The target was 50S ribosomal protein L30e from Candidatus Thermoplasmatota, or possibly one domain of it: MEEQELLRELRRAAESGRITIGLRTTRKALKRGELRLIIAASNCPDEELISKEEIEGVKVIRVSRRNTDLGAFIGKPFPVSVVGIVDPGNSKILQVAGVS

The starting binder was an antibody Fv: VH: EVQLVESGAEVKKPGASVKVSCKASGYTGIELAFHWVRQAPGQRLEWMGWISTVTGIIKYSQKFQDRVTITRDTSASTAYMELSSLRSEDTAIYYCARQVASSSGGYTTGDEVRMEYWGQGTLVTVSS VL: QSALTQPASVSGSPGQSITISCTGTSSNIGYDDYVSWFQQHPGKAPKLMLYDVSKRSSGVSSRFSGSKSGNTASLTISGLQAEDEADYYCSSEDEDARYVFGGGTKLTVL

In silico complex, binder last:
Amino acid sequence: MEEQELLRELRRAAESGRITIGLRTTRKALKRGELRLIIAASNCPDEELISKEEIEGVKVIRVSRRNTDLGAFIGKPFPVSVVGIVDPGNSKILQVAGVS
Amino acid sequence: EVQLVESGAEVKKPGASVKVSCKASGYTGIELAFHWVRQAPGQRLEWMGWISTVTGIIKYSQKFQDRVTITRDTSASTAYMELSSLRSEDTAIYYCARQVASSSGGYTTGDEVRMEYWGQGTLVTVSS
Amino acid sequence: QSALTQPASVSGSPGQSITISCTGTSSNIGYDDYVSWFQQHPGKAPKLMLYDVSKRSSGVSSRFSGSKSGNTASLTISGLQAEDEADYYCSSEDEDARYVFGGGTKLTVL
């Protein structure tokens, strides 16, 4: 239930804000201090993202959706293992995720 | 009109500190960071550090990390760089530069991160 | 750390093409595609010309192009004009989000 709202707001952030897609791009943005939130698919291959609720001060939410489902959910024709939120745009994703 | 306006030129003695300000205005896109870059007379550009406008996280150059402090005032859209224990070799023009990104307007999340806007530079002269 | 390596100077005649090289390491130029080129005229702040190796900043002529192979990036200026005479700096980001500039190249148009 909470997860479904998060994923709905993620789609809005992708459309009206700025997100990172994929592990390499997301980890680069993390090192630049650009991320407000990280969302990982259930089958994300990165061990740190799977096991931790926070990395370098950024909250990590692992969803039950696999990378193919996460990709489809954000309107991409390819699997997406991880997404980073830079600018939530018109979405409430940070509020729903409990990020202040 | 996008502007980065730096504080005025400074003359300092060795051992003193200097604090340069950089006020940003006019940009309506996605701002990511303020960078500080210096240039001694006739020399190359040297990166000193950045402060994220997204998270407030700071990264310093290894060369300067013991003497530089970068801060910001979010309410005034202003970044600051303070360099301590000044030496004659610190005589340089100190630039701020604004790291920005393209609006995603949907999915456009590739890099497109760049130092697009620069201040006019602040001359700091260190002499006895 | 160490500056990216650029030639100290390059010259060309009006209408010709020139290329400026920028060599780093696998941890900066070779790490990803964060490579920028800046033009600096005397007494002026740097102006961003290219970013992401080959993308032109707004208002920059298509005479400016960029490429990268391994640890070396290149700026090519075709159809040289007098106003192209300036200093040129490359920059890159390393794997720890630290930045580095090249030593600079003075371009002379003869």

The site comprised the target's strand from Arg18 to Ile21, a basic helix bearing Lys28, Lys31 and Arg32, and the adjoining stretch from Gly33 to Arg36. Initially, heavy CDR-H3 lay along the strand, light CDR-L1 and CDR-L3 faced the helix, and heavy CDR-H2 covered the stretch beyond it. All structures and binding outcomes were computed, and none was measured.

Binder residues are marked heavy or light and numbered sequentially along each chain; unmarked residues are the target's. Each variant was built on and compared with the reference, the best design up to that point.

Carrying heavy p.Ser102Gly/p.Gly110Asp and light p.Asp96Glu, the binder was predicted to be far weaker than the starting design. Heavy Ser102 had hydrogen-bonded to Arg18 through its backbone, light Asp96 had formed a salt bridge with Lys31, and heavy Gly110 had made no stable contact. The variant could not be placed reliably on the target. Altered CDR-H3 flexibility may have contributed, but no single mutation could be blamed.

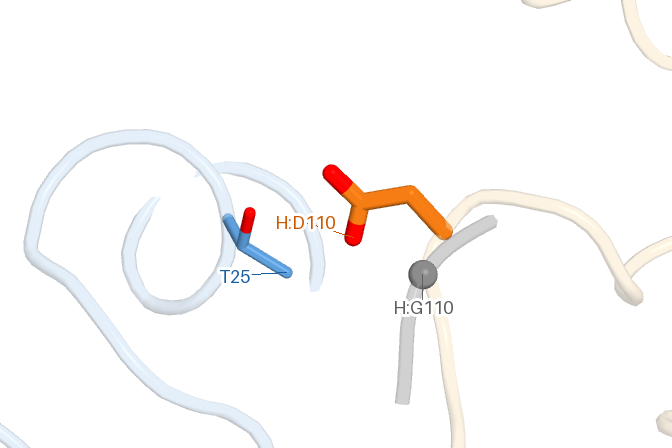
Heavy p.Gly110Asp near Thr25, overlaid on the earlier pose, with the old side chain gray, the new one orange and target residues blue. These views use one predicted model apiece and draw its polar contacts as dashes; the text counts only contacts that most of the models share.

With heavy p.Thr55Asn/p.Ser104Gly, predicted binding was much poorer. Heavy Asn55 still lay against Gly33, but its hydrogen bond went to the backbone of Leu35 instead of Gly33. Heavy Gly104, lacking a side chain, gave up the serine's packing against Arg18 and only grazed Gly17. These modest changes did not readily explain so large a decline.

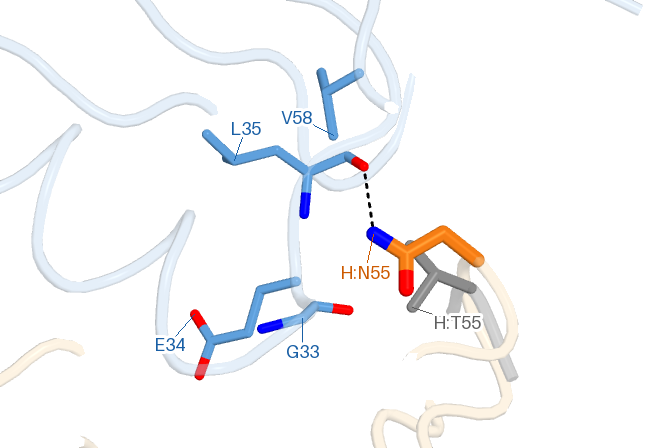
Heavy p.Thr55Asn beside Gly33, Glu34, Leu35 and Val58.

The light p.Asp32Arg/p.Glu93Asp/p.Ala97Gln form performed far worse than the reference in the model. Light Asp32 had paired with Lys28, light Glu93 with Lys28 and Arg32, and light Ala97 had rested against Lys31 and Arg32. No dependable pose emerged. Reversing a charge opposite a basic helix was a plausible cause, as were the shortened acid and the bulkier glutamine.

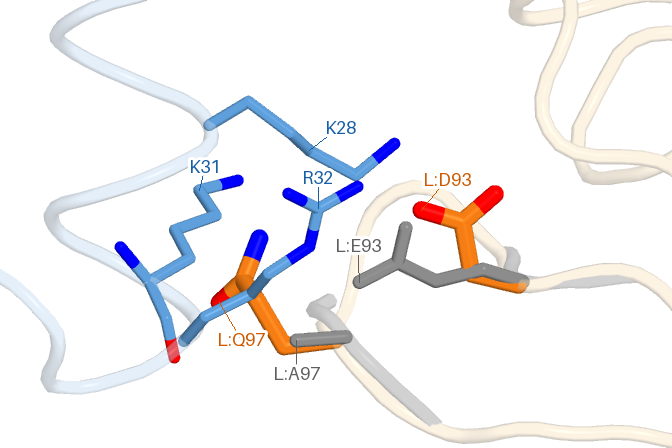
Light p.Glu93Asp/p.Ala97Gln near Lys28, Lys31 and Arg32, overlaid on the earlier pose.

Bearing heavy p.Val54Ile/p.Ile57Leu, the Fv was probably a stronger binder, and it became the reference. Both CDR-H2 positions kept their partners: heavy Ile54 lay against Glu34 and Arg36, and heavy Leu57 against Gly33. An added carbon and a shifted branch point may have improved the fit, although the contacts themselves showed no difference.

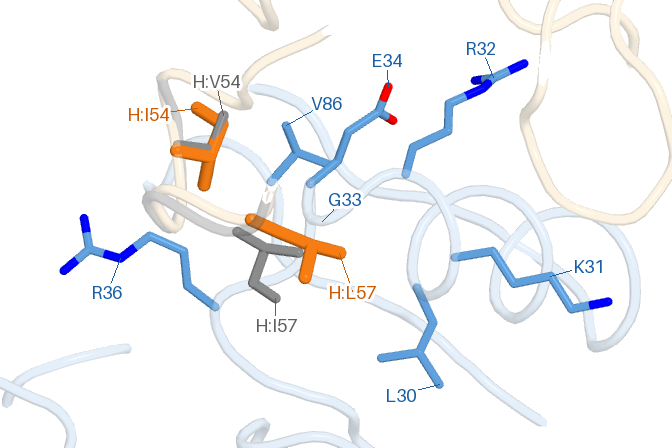
Heavy p.Val54Ile/p.Ile57Leu with Arg32, Gly33, Glu34 and Arg36.

When heavy p.Ser103Arg/p.Ser104Gly was introduced, binding was likely to be better, and both mutations were carried forward. Heavy Ser103 had only brushed Gly17, whereas the longer arginine donated a hydrogen bond to the backbone of Ser16. Heavy Gly104 kept a main-chain bond with Gly17 but lost the serine's contacts with Arg18 and Ile19. Since this glycine had also appeared in a much poorer variant, its effect seemed to depend on the surrounding sequence.

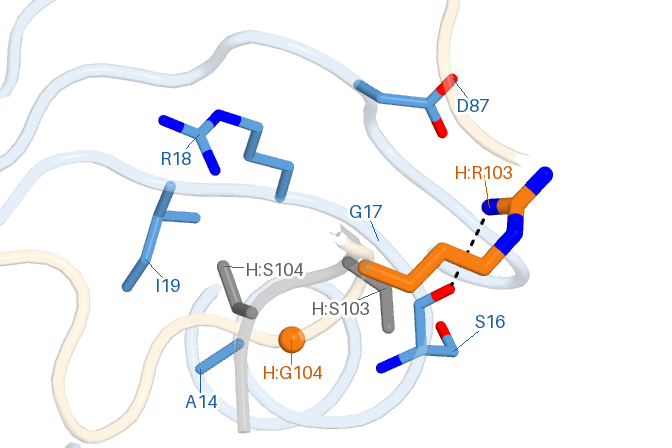
Heavy p.Ser103Arg/p.Ser104Gly near Ser16, Gly17, Arg18 and Asp87.

Against the target, the heavy p.Asp111Tyr and light p.Tyr34Phe form was computed to perform far worse. Heavy Asp111 had formed salt bridges with Arg18 and Arg32; the tyrosine gave these up and leaned on Lys28. Light Phe34 packed against Arg32, which the original tyrosine had scarcely reached. Removing an acid from between arginines probably cost more than the aromatic packing returned.

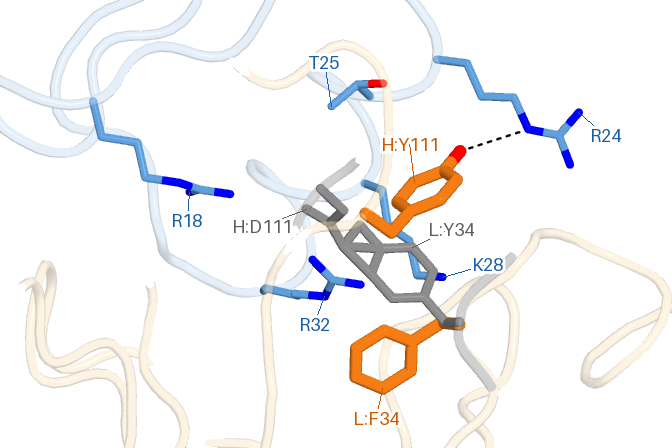
Heavy p.Asp111Tyr and light p.Tyr34Phe among Arg18, Lys28 and Arg32.

Carrying heavy p.Gly105Pro/p.Thr108Tyr, the binder was probably weaker than the reference. Heavy Thr108 had hardly touched Thr25, while the tyrosine spread over Arg18, Ile19, Thr20, Glu34 and Val86, hydrogen-bonding to Glu34 and to the main chain of Ile19. Heavy Pro105 met Ser16 but lost the glycine's backbone bond with Ala14. Heavy Thr55 also left Gly33, and heavy Ala101 left Arg18, so losses elsewhere may have outweighed the tyrosine's gains.

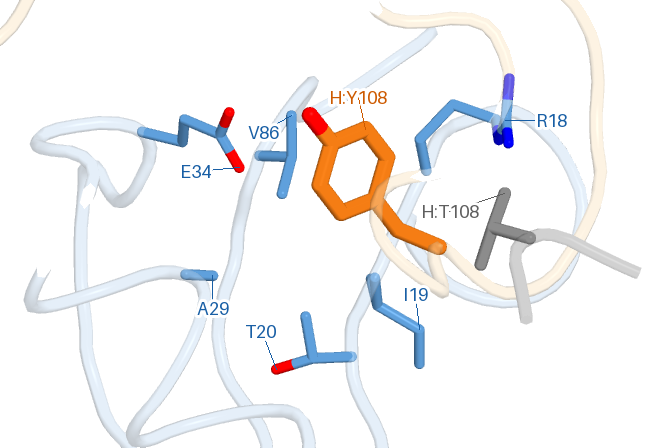
Heavy p.Thr108Tyr near Ile19, Thr20, Glu34 and Val86, with the old binder overlaid on the new pose.

With heavy p.Thr55Asn/p.Ala101Leu/p.Thr108Tyr, binding was expected to improve, and this variant became the reference. The pose shifted, and heavy Tyr108 again covered Thr20, Glu34 and Val86 while bonding to Glu34 and the Ile19 main chain. This time the other anchors held: heavy Asn55 bonded to the backbones of both Gly33 and Leu35, and heavy Leu101 offered Arg18 a larger nonpolar surface. Heavy Arg103 released Ser16, and heavy Gly104 exchanged Gly17 for Arg18. Both the asparagine and the tyrosine had occurred in poorer variants, so the credit belonged to the combination.

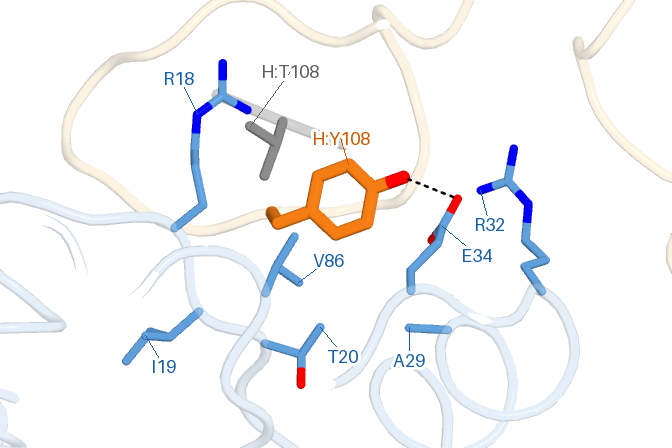
Heavy p.Thr108Tyr among Arg18, Thr20, Glu34 and Val86, with the old binder overlaid on the new pose.

The heavy p.Ile30Trp/p.Gly104Asn/p.Tyr108Ser form fared far worse in the prediction. Heavy Ile30, in CDR-H1, had touched Asp87, heavy Gly104 had bonded to Arg18, and heavy Tyr108 had spanned the strand and Glu34. The variant's position on the target was uncertain. Serine could hardly have replaced the aromatic ring, though crowding by the other new side chains remained possible.

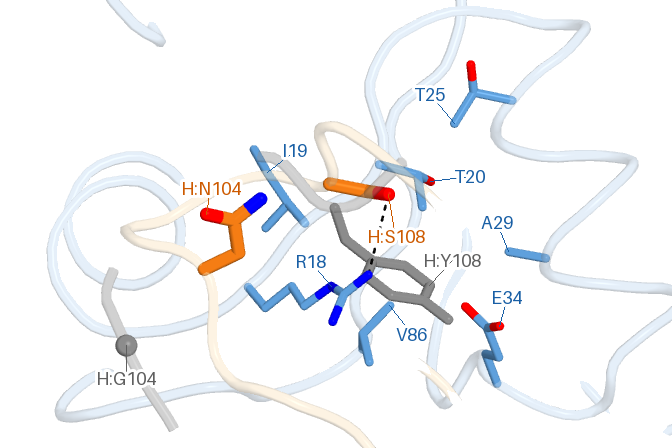
Heavy p.Gly104Asn/p.Tyr108Ser near Arg18, Thr20, Glu34 and Val86.

Bearing heavy p.Asn55Gln and light p.Tyr31Trp, the Fv was probably a weaker binder. The longer heavy Gln55 stayed at Gly33 and Leu35 and also reached Val58 and the backbones of Glu34 and Glu56. Light Trp31 lost the tyrosine's marginal contact with Lys28. Meanwhile, heavy Trp50 left Gly33, heavy Ile54 left Leu35, and light Tyr34 lost its hydrogen bond to Arg32, suggesting that the extra reach came at the expense of neighbouring fit.

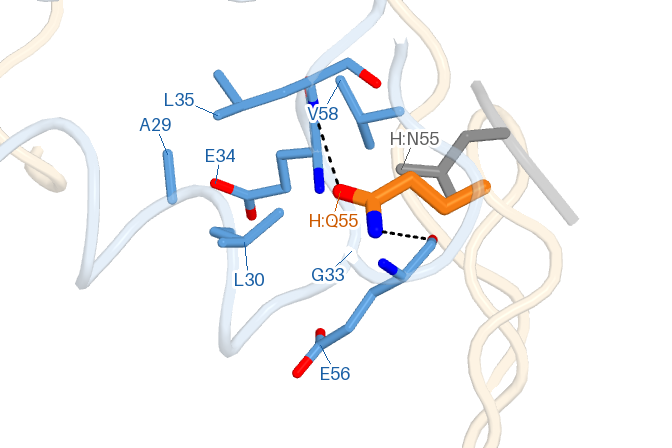
Heavy p.Asn55Gln beside Gly33, Leu35, Glu56 and Val58.

When heavy p.Ser52Asp/p.Leu101Phe was made, binding was likely to be much poorer. Heavy Ser52 had packed against Gly33 and bonded to its backbone, and heavy Leu101 had rested on Arg18. The Fv adopted a different pose, with heavy Asp52 skimming Thr25 and heavy Phe101 against Phe78 and Pro79. Aspartate normally cannot donate a hydrogen bond as serine does, which, along with the bulkier ring, may have disfavoured the original arrangement.

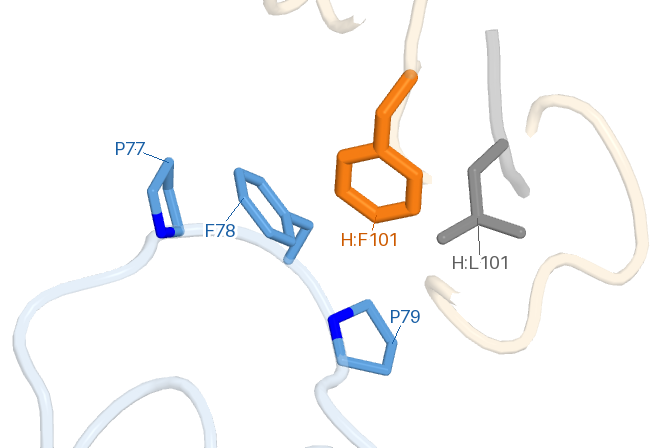
Heavy p.Leu101Phe near Pro77, Phe78 and Pro79, with the old binder overlaid on the new pose.

Against the target, the heavy p.Trp50Tyr/p.Asn55Gly/p.Leu101Arg form was modelled as far worse than the reference. Heavy Tyr50 bonded to the backbone of Arg32 but lost the tryptophan's packing over Arg32 and Gly33, and heavy Gly55 forfeited the asparagine's hydrogen bonds. Heavy Arg101 gained a salt bridge with Glu34 but sat close to Arg18 and Arg32. Charge repulsion and a loosened CDR-H2 were both plausible causes.

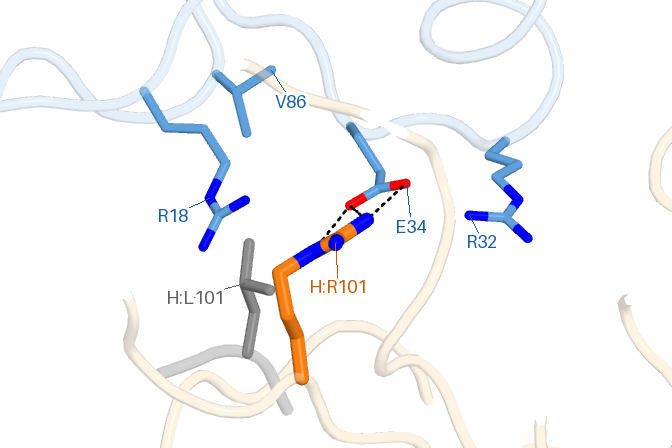
Heavy p.Leu101Arg among Arg18, Arg32, Glu34 and Val86.

Carrying heavy p.Gly104Ser/p.Gly105Pro, the binder was probably no different from the reference, which was retained. Heavy Ser104 preserved the bond to Arg18, which came from the main chain and required no particular side chain. Heavy Pro105 settled against Ser16, where the glycine had been only loosely engaged. In this setting, the loop apparently tolerated proline.

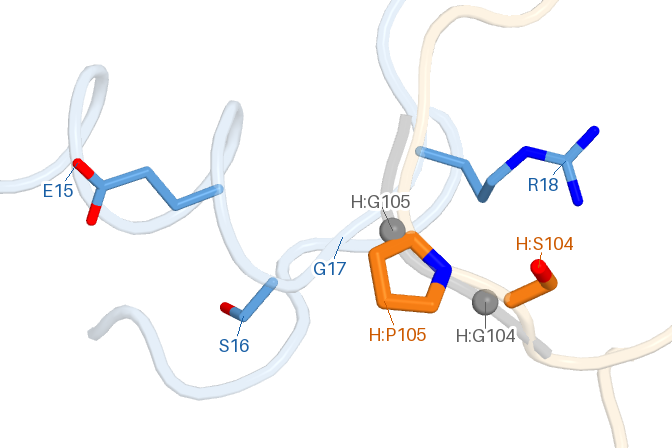
Heavy p.Gly104Ser/p.Gly105Pro along Glu15, Ser16, Gly17 and Arg18.

With heavy p.Gly104Asn and light p.Tyr34Phe, predicted binding was poorer. Heavy Asn104 bonded to Arg18 through its side chain in place of its backbone. Light Phe34 still packed against Arg32 but lacked the hydroxyl that, in this reference, bonded to Lys28 and Arg32. That loss offered a likely explanation, although neither mutation was tested alone.

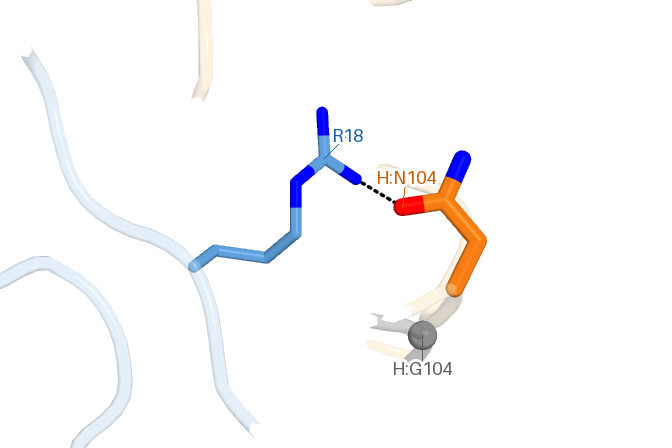
Heavy p.Gly104Asn beside Arg18.

The heavy p.Tyr107Ser/p.Met115Glu form was expected to perform far worse. Heavy Tyr107 had lain against Ile19, Ile21 and Lys76 and bonded to the backbone of Ile74, whereas the serine made no lasting contact. Heavy Tyr108 took up Ile21 and Lys76, and heavy Ser102 and Gly104 lost their bonds to Arg18. Heavy position 115 had no steady contact in either form, but a charge there may have disturbed the base of the loop.

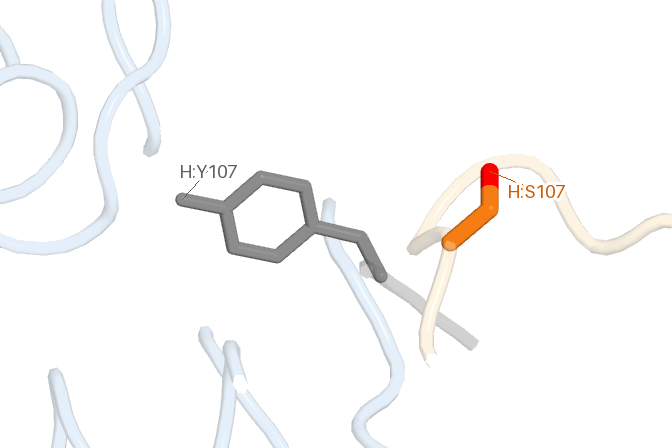
Heavy p.Tyr107Ser, with the old binder overlaid on the new pose and no target residue close enough to draw.

The best design overall carried heavy p.Val54Ile/p.Thr55Asn/p.Ile57Leu/p.Ala101Leu/p.Ser103Arg/p.Ser104Gly/p.Thr108Tyr and an unchanged light chain. It was predicted to bind far better than the starting Fv, with a confidently modelled interface: VH: EVQLVESGAEVKKPGASVKVSCKASGYTGIELAFHWVRQAPGQRLEWMGWISTINGLIKYSQKFQDRVTITRDTSASTAYMELSSLRSEDTAIYYCARQVLSRGGGYYTGDEVRMEYWGQGTLVTVSS VL: QSALTQPASVSGSPGQSITISCTGTSSNIGYDDYVSWFQQHPGKAPKLMLYDVSKRSSGVSSRFSGSKSGNTASLTISGLQAEDEADYYCSSEDEDARYVFGGGTKLTVL

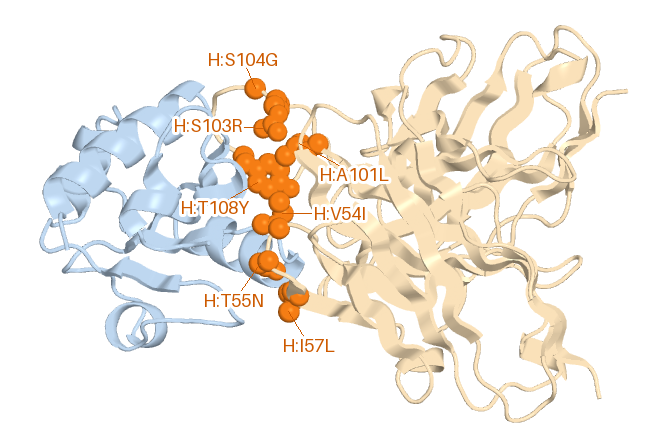
The final complex, with the target pale blue, the binder pale orange and side chains differing from the start as orange spheres.

Taken together, the predictions favoured a CDR-H3 that bonded through its backbone to the target from Gly17 to Ile19, with tyrosines at heavy 107 and 108 covering Ile21 and Thr20, respectively, and the latter also bonding to Glu34. Leucine suited heavy 101 against Arg18, arginine at heavy 103 paired with Asp87 in the final model, and small residues suited heavy 104. Around Gly33, the preferred CDR-H2 offered tryptophan at heavy 50, compact hydrogen-bond donors at heavy 52 and 55, and branched nonpolar residues at heavy 54 and 57. The basic helix was best met by light Asp32, Glu93 and the hydroxyl of light Tyr34.

The predictions disfavoured variants that placed positive charge beside Arg18, Lys28 or Arg32, removed acids facing them, reduced heavy Tyr107 or Tyr108 to serine, or put aspartate at heavy 52. Because mutations were always made together, these preferences remained inferences, and added contacts were no guarantee of better predicted binding when existing anchors were lost.